Replacements at a nanobody interface with ribosomal subunit interface protein

The binding site on ribosomal subunit interface protein posed a problem of mixed chemistry. Across its helices, strands and loops, nonpolar side chains that favor burial lay beside charged groups that are costly to remove from water without a partner.

Target sequence: MKVQINTDKNIEGSARLESYFAAETEKSLDRFQDKITRVEIHFGDENGEKFSLHDKKCVIEVRPVKLQPITVTEHAESLEKAFSGALAKAKKSLTTTFEKIKEH

Starting nanobody: QVKLQQSGGGLVQPGGSLRLSCAASESVPGVPAWGWYRQAPGNQRELVATIYVNGMPEYADSVKGRFTISRDNAKNTVYLQMNNLEPGDTAVYYCNLLVFSTTRWSVQYWGQGTQVTVSS

Co-folded model of the target and the binder:
């Protein structure tokens, strides 16, 4: 699988953060690697009407072979927590999707 | 408040070895990466080595096979073992700590730098 990471703005140390997140994504989704062509990860801020402690956003789009993309979103207080939550959601969605295909 | 205390460095002959140390004043949660940068006069600061929290190291091509980054978590310390030093390795070396932040996505902490001079 190919992992691509995008952010809304330049972040100090972004190259090392991208390497870290890509490695964690590949490790977490390793059992699906033959069934996924691409993973796109987007980080952003989402402002409410007031400051929010959960304004960091991570969107993960997974492209399974011969299937429609799966998109998940997590909001959290930090990039790490938003990423971890989104990755857990993606893993769960992939597990459910491929278990259904095995059943016919 | 995290402070990075660097030690090691100095003058060495070509082919020699040095070990740099960098100790954090306290244990810091949320650290994806520790690193070493260097800057020679008239050049931009460049990344030399990184070790990620998962244990994966990465090196600049110019130092692969000669430098080794490692961590001692009990001492909050990162090391750079530098072997087969060349005059081109002469620079000020800075340790670096990359930390996740709730206010600024990520922040970096820098040591004060230590001079490494490779000269006969």
């Amino acid at each position: 699988m190919k992992v691509q990471i995008n952010t809304d703005k330049n972040i100090e140390g972004s190259a090392r953060l991208e390497s870290y997140f890509a490695a964690e994504t590949e490790k977490s989704l390793d059992r699906f690697q033959d069934k996924i062509t691409r993973v796109e990860i987007h980080f952003g801020d989402e402002n409410g009407e007031k400051f929010s402690l959960h304004d960091k956003k991570c969107v993960i789009e997974v492209r399974p072979v011969k299937l429609q993309p799966i998109t998940v979103t997590e909001h959290a207080e930090s990039l790490e927590k938003a990423f971890s939550g989104a990755l857990a959601k993606a893993k769960k969605s992939l597990t459910t999707t491929f278990e259904k295909i095995k059943e016919h | 408040q995290v402070k990075l205390q660097q030690s090691g460095g100095g003058l060495v002959q070509p082919g020699g070895s040095l070990r740099l140390s960098c100790a954090a004043s306290e244990s810091v949660p949320g650290v994806p990466a520790w690193g070493w940068y260097r800057q020679a006069p008239g050049n931009q600061r460049e990344l030399v080595a990184t070790i990620y929290v998962n244990g994966m190291p990465e090196y600049a091509d110019s130092v692969k096979g000669r430098f080794t980054i490692s961590r001692d978590n009990a001492k909050n310390t990162v090391y750079l073992q530098m072997n087969n030093l060349e005059p081109g390795d002469t620079a000020v070396y800075y340790c670096n700590l990359l930390v996740f932040s709730t206010t600024r996505w990520s922040v970096q902490y820098w040591g004060q730098g230590t001079q490494v001079t490779v000269s006969s």

All structures and binding effects described here were predicted by computation, and none was measured. Residues are numbered sequentially along each chain, not by an antibody convention.

In the starting model, binder Y37, L47, T50, Y52, N96, L98 and Q108 surrounded target R16. Binder P32 and F100 lay against target L17 and Y20, while binder W105, in CDR3, nestled among target residues including I11, F43, K56 and L79 and hydrogen-bonded to target D45. Each mutant combined several binder replacements, made in the best design so far.

1. With Y52W/F100L/S101L/T102R applied, predicted binding was greatly reduced from that of the starting design, which was kept. No reliable binding geometry emerged. Binder Y52 in CDR2 had rested against target R16, S19 and Y20; in CDR3, F100 had covered target L17, Y20 and F21, and T102 had made a backbone hydrogen bond to target K56. Enlarging one ring and removing the other may have spoiled the fit.

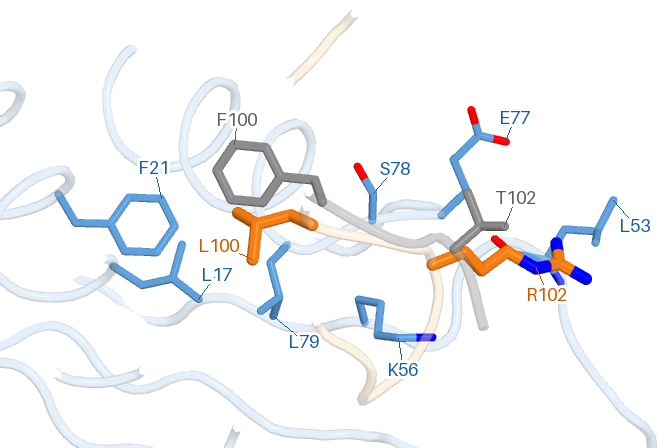
F100L/T102R overlaid on the earlier pose near target L17, F21 and K56, with old side chains gray, new ones orange and target residues blue. Each close-up shows one of several predicted models, with close polar atoms joined by dashes; the text follows the consensus of the predictions, so the two can differ.

2. Versus the starting design, P32Y/N96D/T103I was predicted to bind better, and it became the best design so far. In CDR3, D96 turned a hydrogen bond with target R16 into a salt bridge, adding a complementary charge with almost no change in size. Binder Y32 in CDR1 retained proline's contacts with target L17 and Y20, perhaps covering them more fully, and binder I103 only grazed target K9. The charge pair was a plausible contributor, though it was not tested alone.

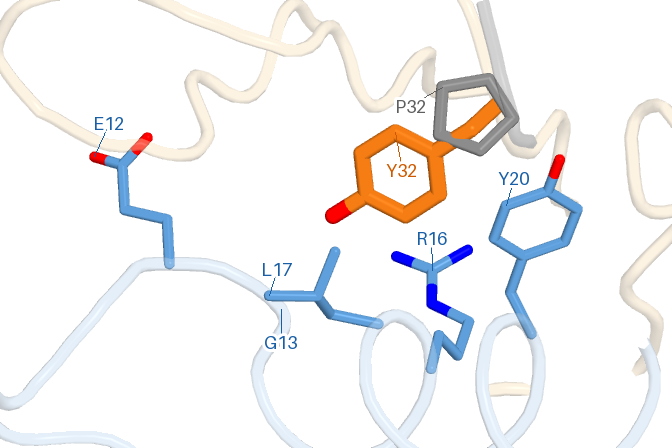
P32Y beside target R16, L17 and Y20.

3. The T50I/Y52E/E58Q/R104N change severely hurt predicted binding and was discarded. The mutant could not be placed on the target with any certainty. In CDR2, T50 and Y52 had both touched target R16, with the tyrosine also meeting target Y20, whereas binder E58 and R104 had been peripheral. A flexible, charged glutamate was probably a poor substitute for the flat ring, even near an arginine.

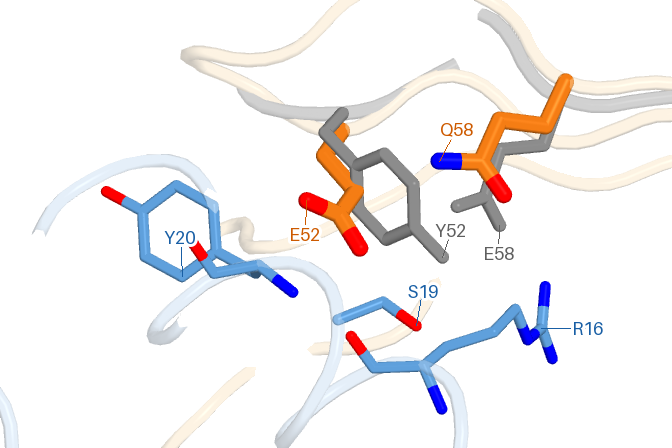
Y52E/E58Q overlaid on the earlier pose, with target R16, S19 and Y20.

4. With T50D/L98W/F100R/S106H applied, binding was expected to be far weaker than for the best design so far. The new contacts could not be established. Previously, binder T50 and L98 had flanked target R16, and binder S106 had hydrogen-bonded to the backbone of target E12. Tryptophan may have crowded the leucine's space, while R100 would have brought charge onto the nonpolar patch of target L17 and F21.

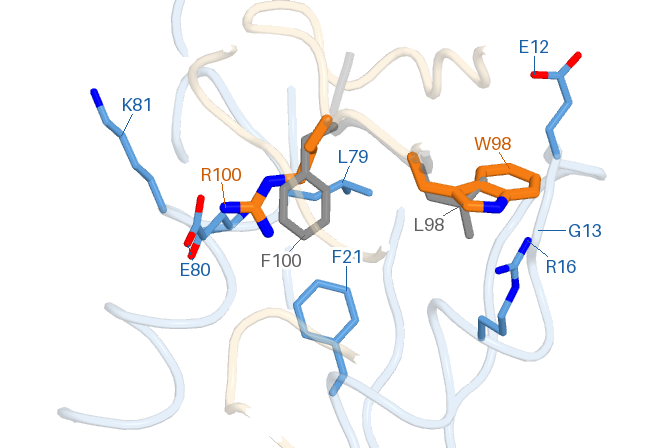
L98W/F100R on the earlier pose, near target G13, R16, F21 and E80.

5. Versus the best design so far, N54I/L98W/W105Y bound far worse in the prediction, leaving no trustworthy complex to inspect. Isoleucine could not supply the side-chain hydrogen bond that binder N54 in CDR2 had offered target E24. In CDR3, the mutant added bulk where L98 had met target G13 and R16, and shrank the broadly engaged ring of W105. Any of these could have contributed.

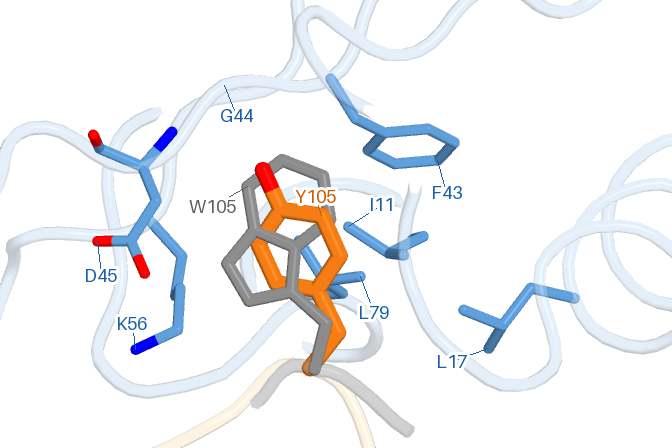
W105Y with target I11, F43, D45, K56 and L79.

6. The Y32L/Y52F/D96N change greatly hurt modelled binding and was not kept. Binder L32 and F52 touched the same target residues as the tyrosines had, but N96 reduced the salt bridge with target R16 to a hydrogen bond. Binder F100 also exchanged target Y20 and E80 for F43 and L79. The result was consistent with a useful charge at binder position 96, although the altered packing offered another explanation.

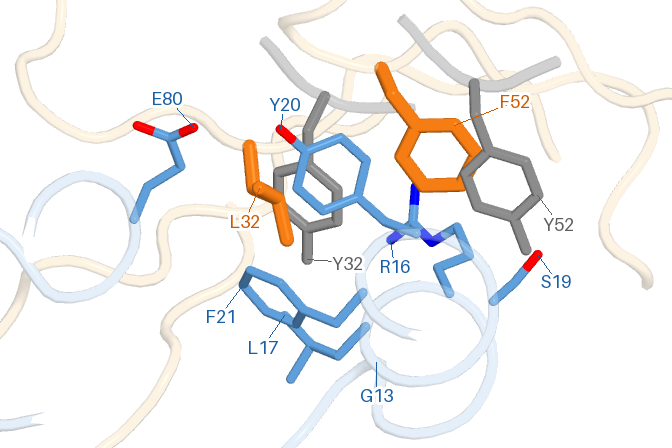
Y32L/Y52F beside target R16, L17 and Y20.

7. With W34R/E58I/I103E/W105F applied, computed binding fell far below that of the best design so far. Binder F105 still reached target I11, K56 and L79, but lost target T7, K9, F43, G44 and D45. Phenylalanine is smaller than tryptophan and lacks the ring NH suited to bonding with that aspartate. The other replaced residues had only skimmed the target, making W105F the likeliest cause, though effects on the nanobody's fold remained possible.

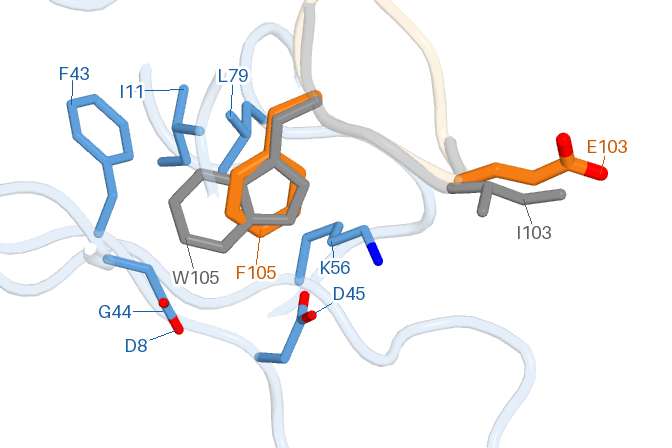
I103E/W105F with target I11, F43, D45 and K56.

8. Versus the best design so far, N54R/D96F/L98F/W105Y was predicted to bind much more weakly. Its orientation on the target was unresolved. Binder F96 could not reproduce aspartate's salt bridge with target R16, and together with F98 it may have crowded that arginine. The binder's hydrogen-bond partners for target E24 and D45 were replaced as well, so no single cause could be assigned.

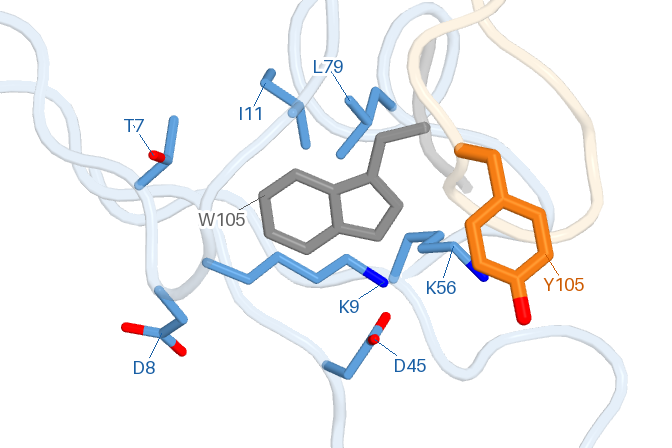
W105Y superimposed on the earlier pose, near target K9, I11, D45 and K56.

9. The Y32F/F100T/S106L change hurt predicted binding and was set aside. Binder T100 merely brushed target S78 and E80, giving up phenylalanine's packing against target L17, Y20 and F21. Binder F32 now extended to target F21, and L106 traded serine's hydrogen bond to the target E12 backbone for contact with target I11 and L17. These nonpolar gains apparently did not make up for the losses.

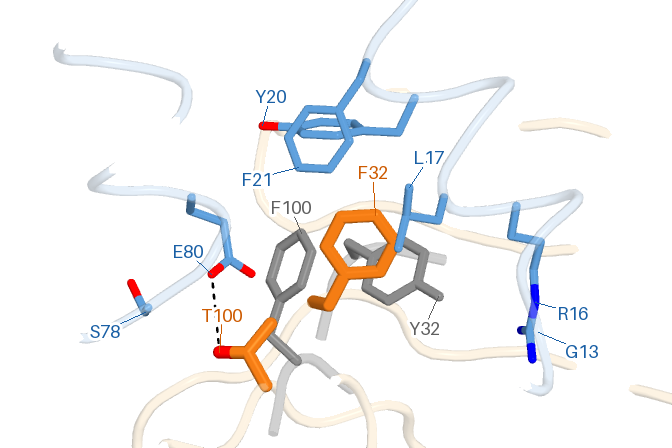
Y32F/F100T beside target L17, Y20, F21 and E80.

10. With T50D/F100Y/R104V/W105E applied, modelled binding was sharply reduced, and the best design so far stood. No dependable arrangement of the two proteins was found. Glutamate at binder position 105 removed the large ring and would have set a negative charge near target D45. Binder Y100 also added a hydroxyl where phenylalanine had met a largely nonpolar surface, although its separate effect was unknown.

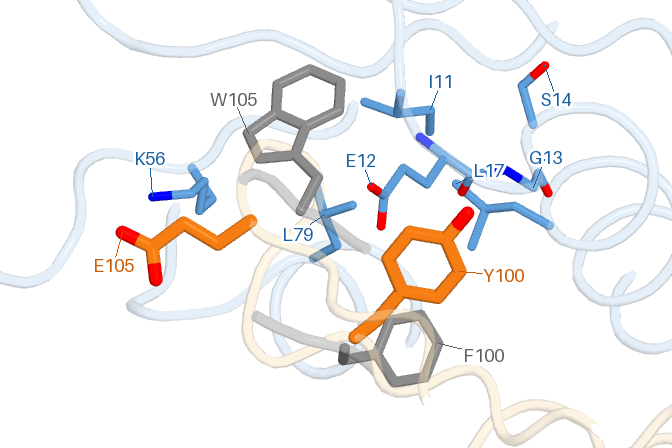
F100Y/W105E on the earlier pose, with target I11, L17, K56 and L79.

11. Versus the best design so far, Y52F/R104K/Q108E was predicted to bind about equally well and was not adopted. Binder F52 kept target R16 and Y20 and added S19, suggesting that the hydroxyl was dispensable, while binder K104 made no lasting contact. In CDR3, E108 gained a salt bridge with target R16 but lost a backbone hydrogen bond to target E12 and lay near its negative charge. Attraction and repulsion may have cancelled.

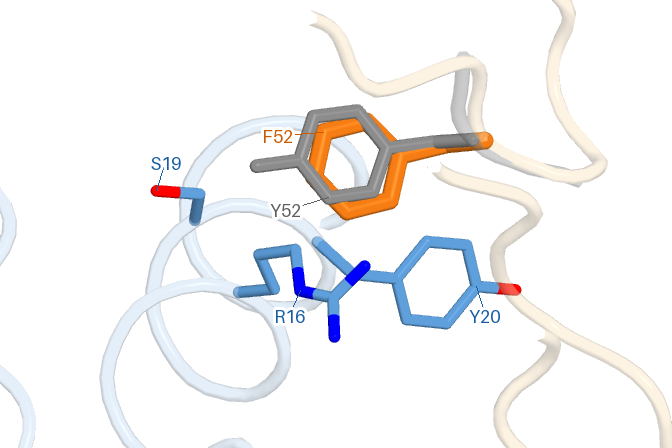
Y52F beside target R16, S19 and Y20.

12. The D96E/L98W/R104Y change hurt computed binding badly and was rejected. The model gave no credible view of the new interface. Binder E96 preserved the charge that had paired with target R16 but lengthened the side chain, while W98 added bulk beside the same arginine. Crowding there seemed a more likely explanation than the loss of binder R104, which had only skirted target I11 and E12.

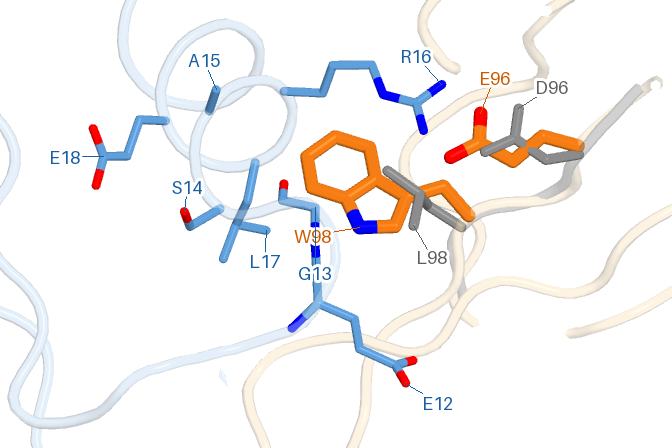
D96E/L98W overlaid on the earlier pose, near target G13, R16 and L17.

13. With G35P/L98V/F100P applied, expected binding dropped far below that of the best design so far, and the binding mode became uncertain. Valine shortened the side chain that had reached target G13 and R16, and binder P100 removed the aromatic cover from target L17, Y20 and F21. Because proline restricts the backbone and lacks an amide hydrogen, CDR1 and CDR3 may also have been distorted.

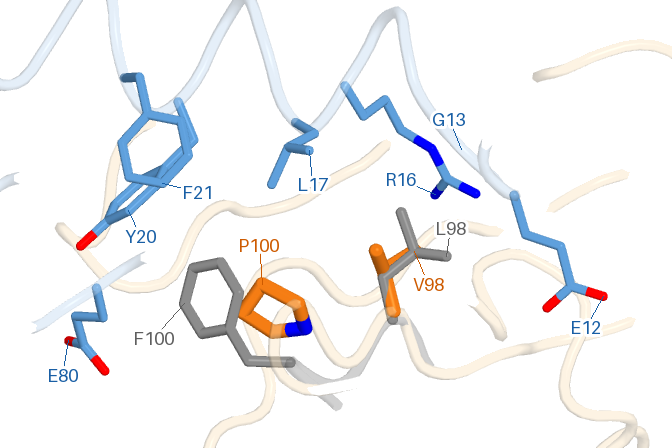
L98V/F100P on the earlier pose, with target R16, L17, Y20 and F21.

14. Versus the best design so far, P29S/Y32L/W34R/I103E bound worse in the model. Binder L32 retained target L17 and Y20, and the other replaced positions had little or no contact before or after. However, binder W105 lost its hydrogen bond to target D45, and binder F100 left target Y20 and E80 for L79. A similar shift had accompanied Y32L in mutant 6, hinting that a ring at binder position 32 helped to position F100.

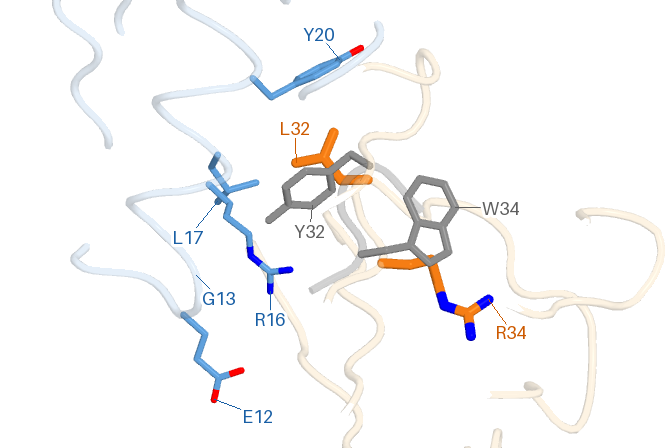
Y32L/W34R beside target R16, L17 and Y20.

15. The Y52F/P57I/V99A/R104K change helped predicted binding, and this mutant became the best design so far. Binder F52 retained target R16 and Y20, binder K104 lightly touched target K56, and positions 57 in CDR2 and 99 in CDR3 stayed out of steady contact. Binder M56, F100 and T102 gained target S19, L79 and E77, respectively, while hydrogen bonds to target E12 were lost. The contacts did not clearly explain the improvement. Since Y52F/R104K had also appeared in the neutral mutant 11, P57I or V99A may have acted through loop shape.

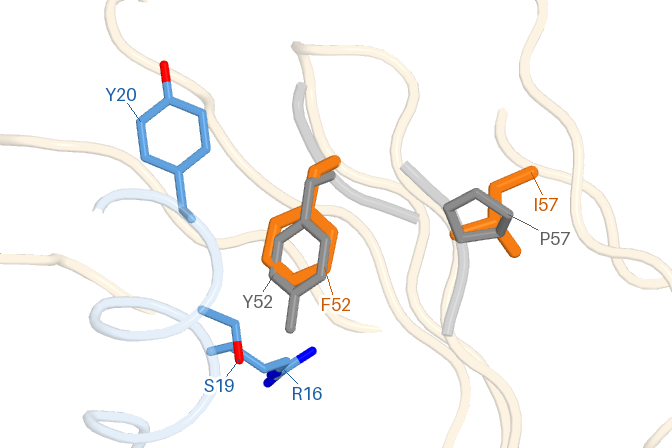
Y52F/P57I with target R16, S19 and Y20.

16. With F52Y/V53L/D96E/I103L applied, predicted binding was greatly reduced relative to mutant 15, which was retained. Binder Y52 still lay against target R16 and Y20, and binder E96 kept the salt bridge with target R16. However, binder L53 loosened valine's contact with target Y20, L103 lost a marginal contact with target K56, and binder W105 no longer hydrogen-bonded to target D45. The longer side chains at binder positions 53 and 96 may have disturbed the fit despite their conserved chemistry.

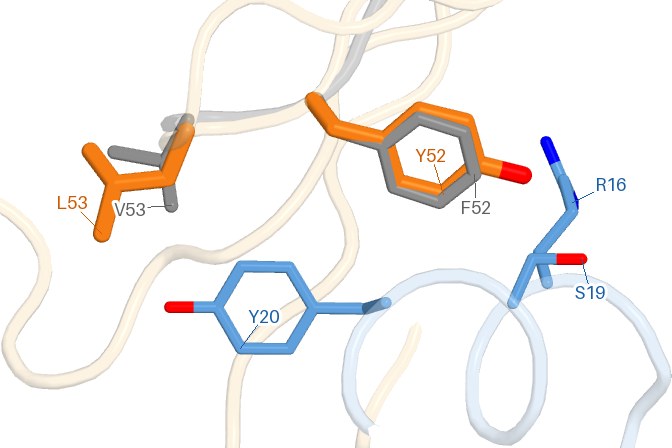
F52Y/V53L beside target R16, S19 and Y20.

The best design overall was mutant 15, which carried P32Y/Y52F/P57I/N96D/V99A/T103I/R104K. It was predicted to bind far better than the starting nanobody, and its interface was modelled with confidence.

Final sequence: QVKLQQSGGGLVQPGGSLRLSCAASESVPGVYAWGWYRQAPGNQRELVATIFVNGMIEYADSVKGRFTISRDNAKNTVYLQMNNLEPGDTAVYYCDLLAFSTIKWSVQYWGQGTQVTVSS

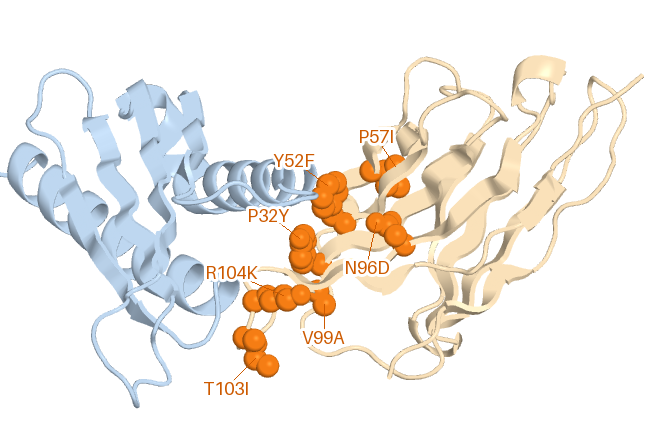
The final complex, with the target pale blue, the binder pale orange and side chains that differ from the start as orange spheres.

Because replacements always came in groups, the preferences of individual positions remained inferences. The predictions favored tryptophan at binder position 105, where it packed broadly and hydrogen-bonded to target D45, and phenylalanine at position 100, over target L17, Y20 and F21. Around target R16, they favored a short acidic partner, binder D96, with leucine at position 98 and support from binder Y37, L47 and T50. Target Y20 was best served by binder Y32, V53 and a phenylalanine or tyrosine at position 52, with binder N54 bonding to nearby target E24.

The predictions disfavored combinations that shrank or charged the side chains at binder positions 100 and 105, resized L98, neutralized or lengthened D96, or introduced proline at the interface. Overall, they favored a binder that covered the target's nonpolar patches with aromatic rings and met its arginine with a compact opposite charge, without crowding it.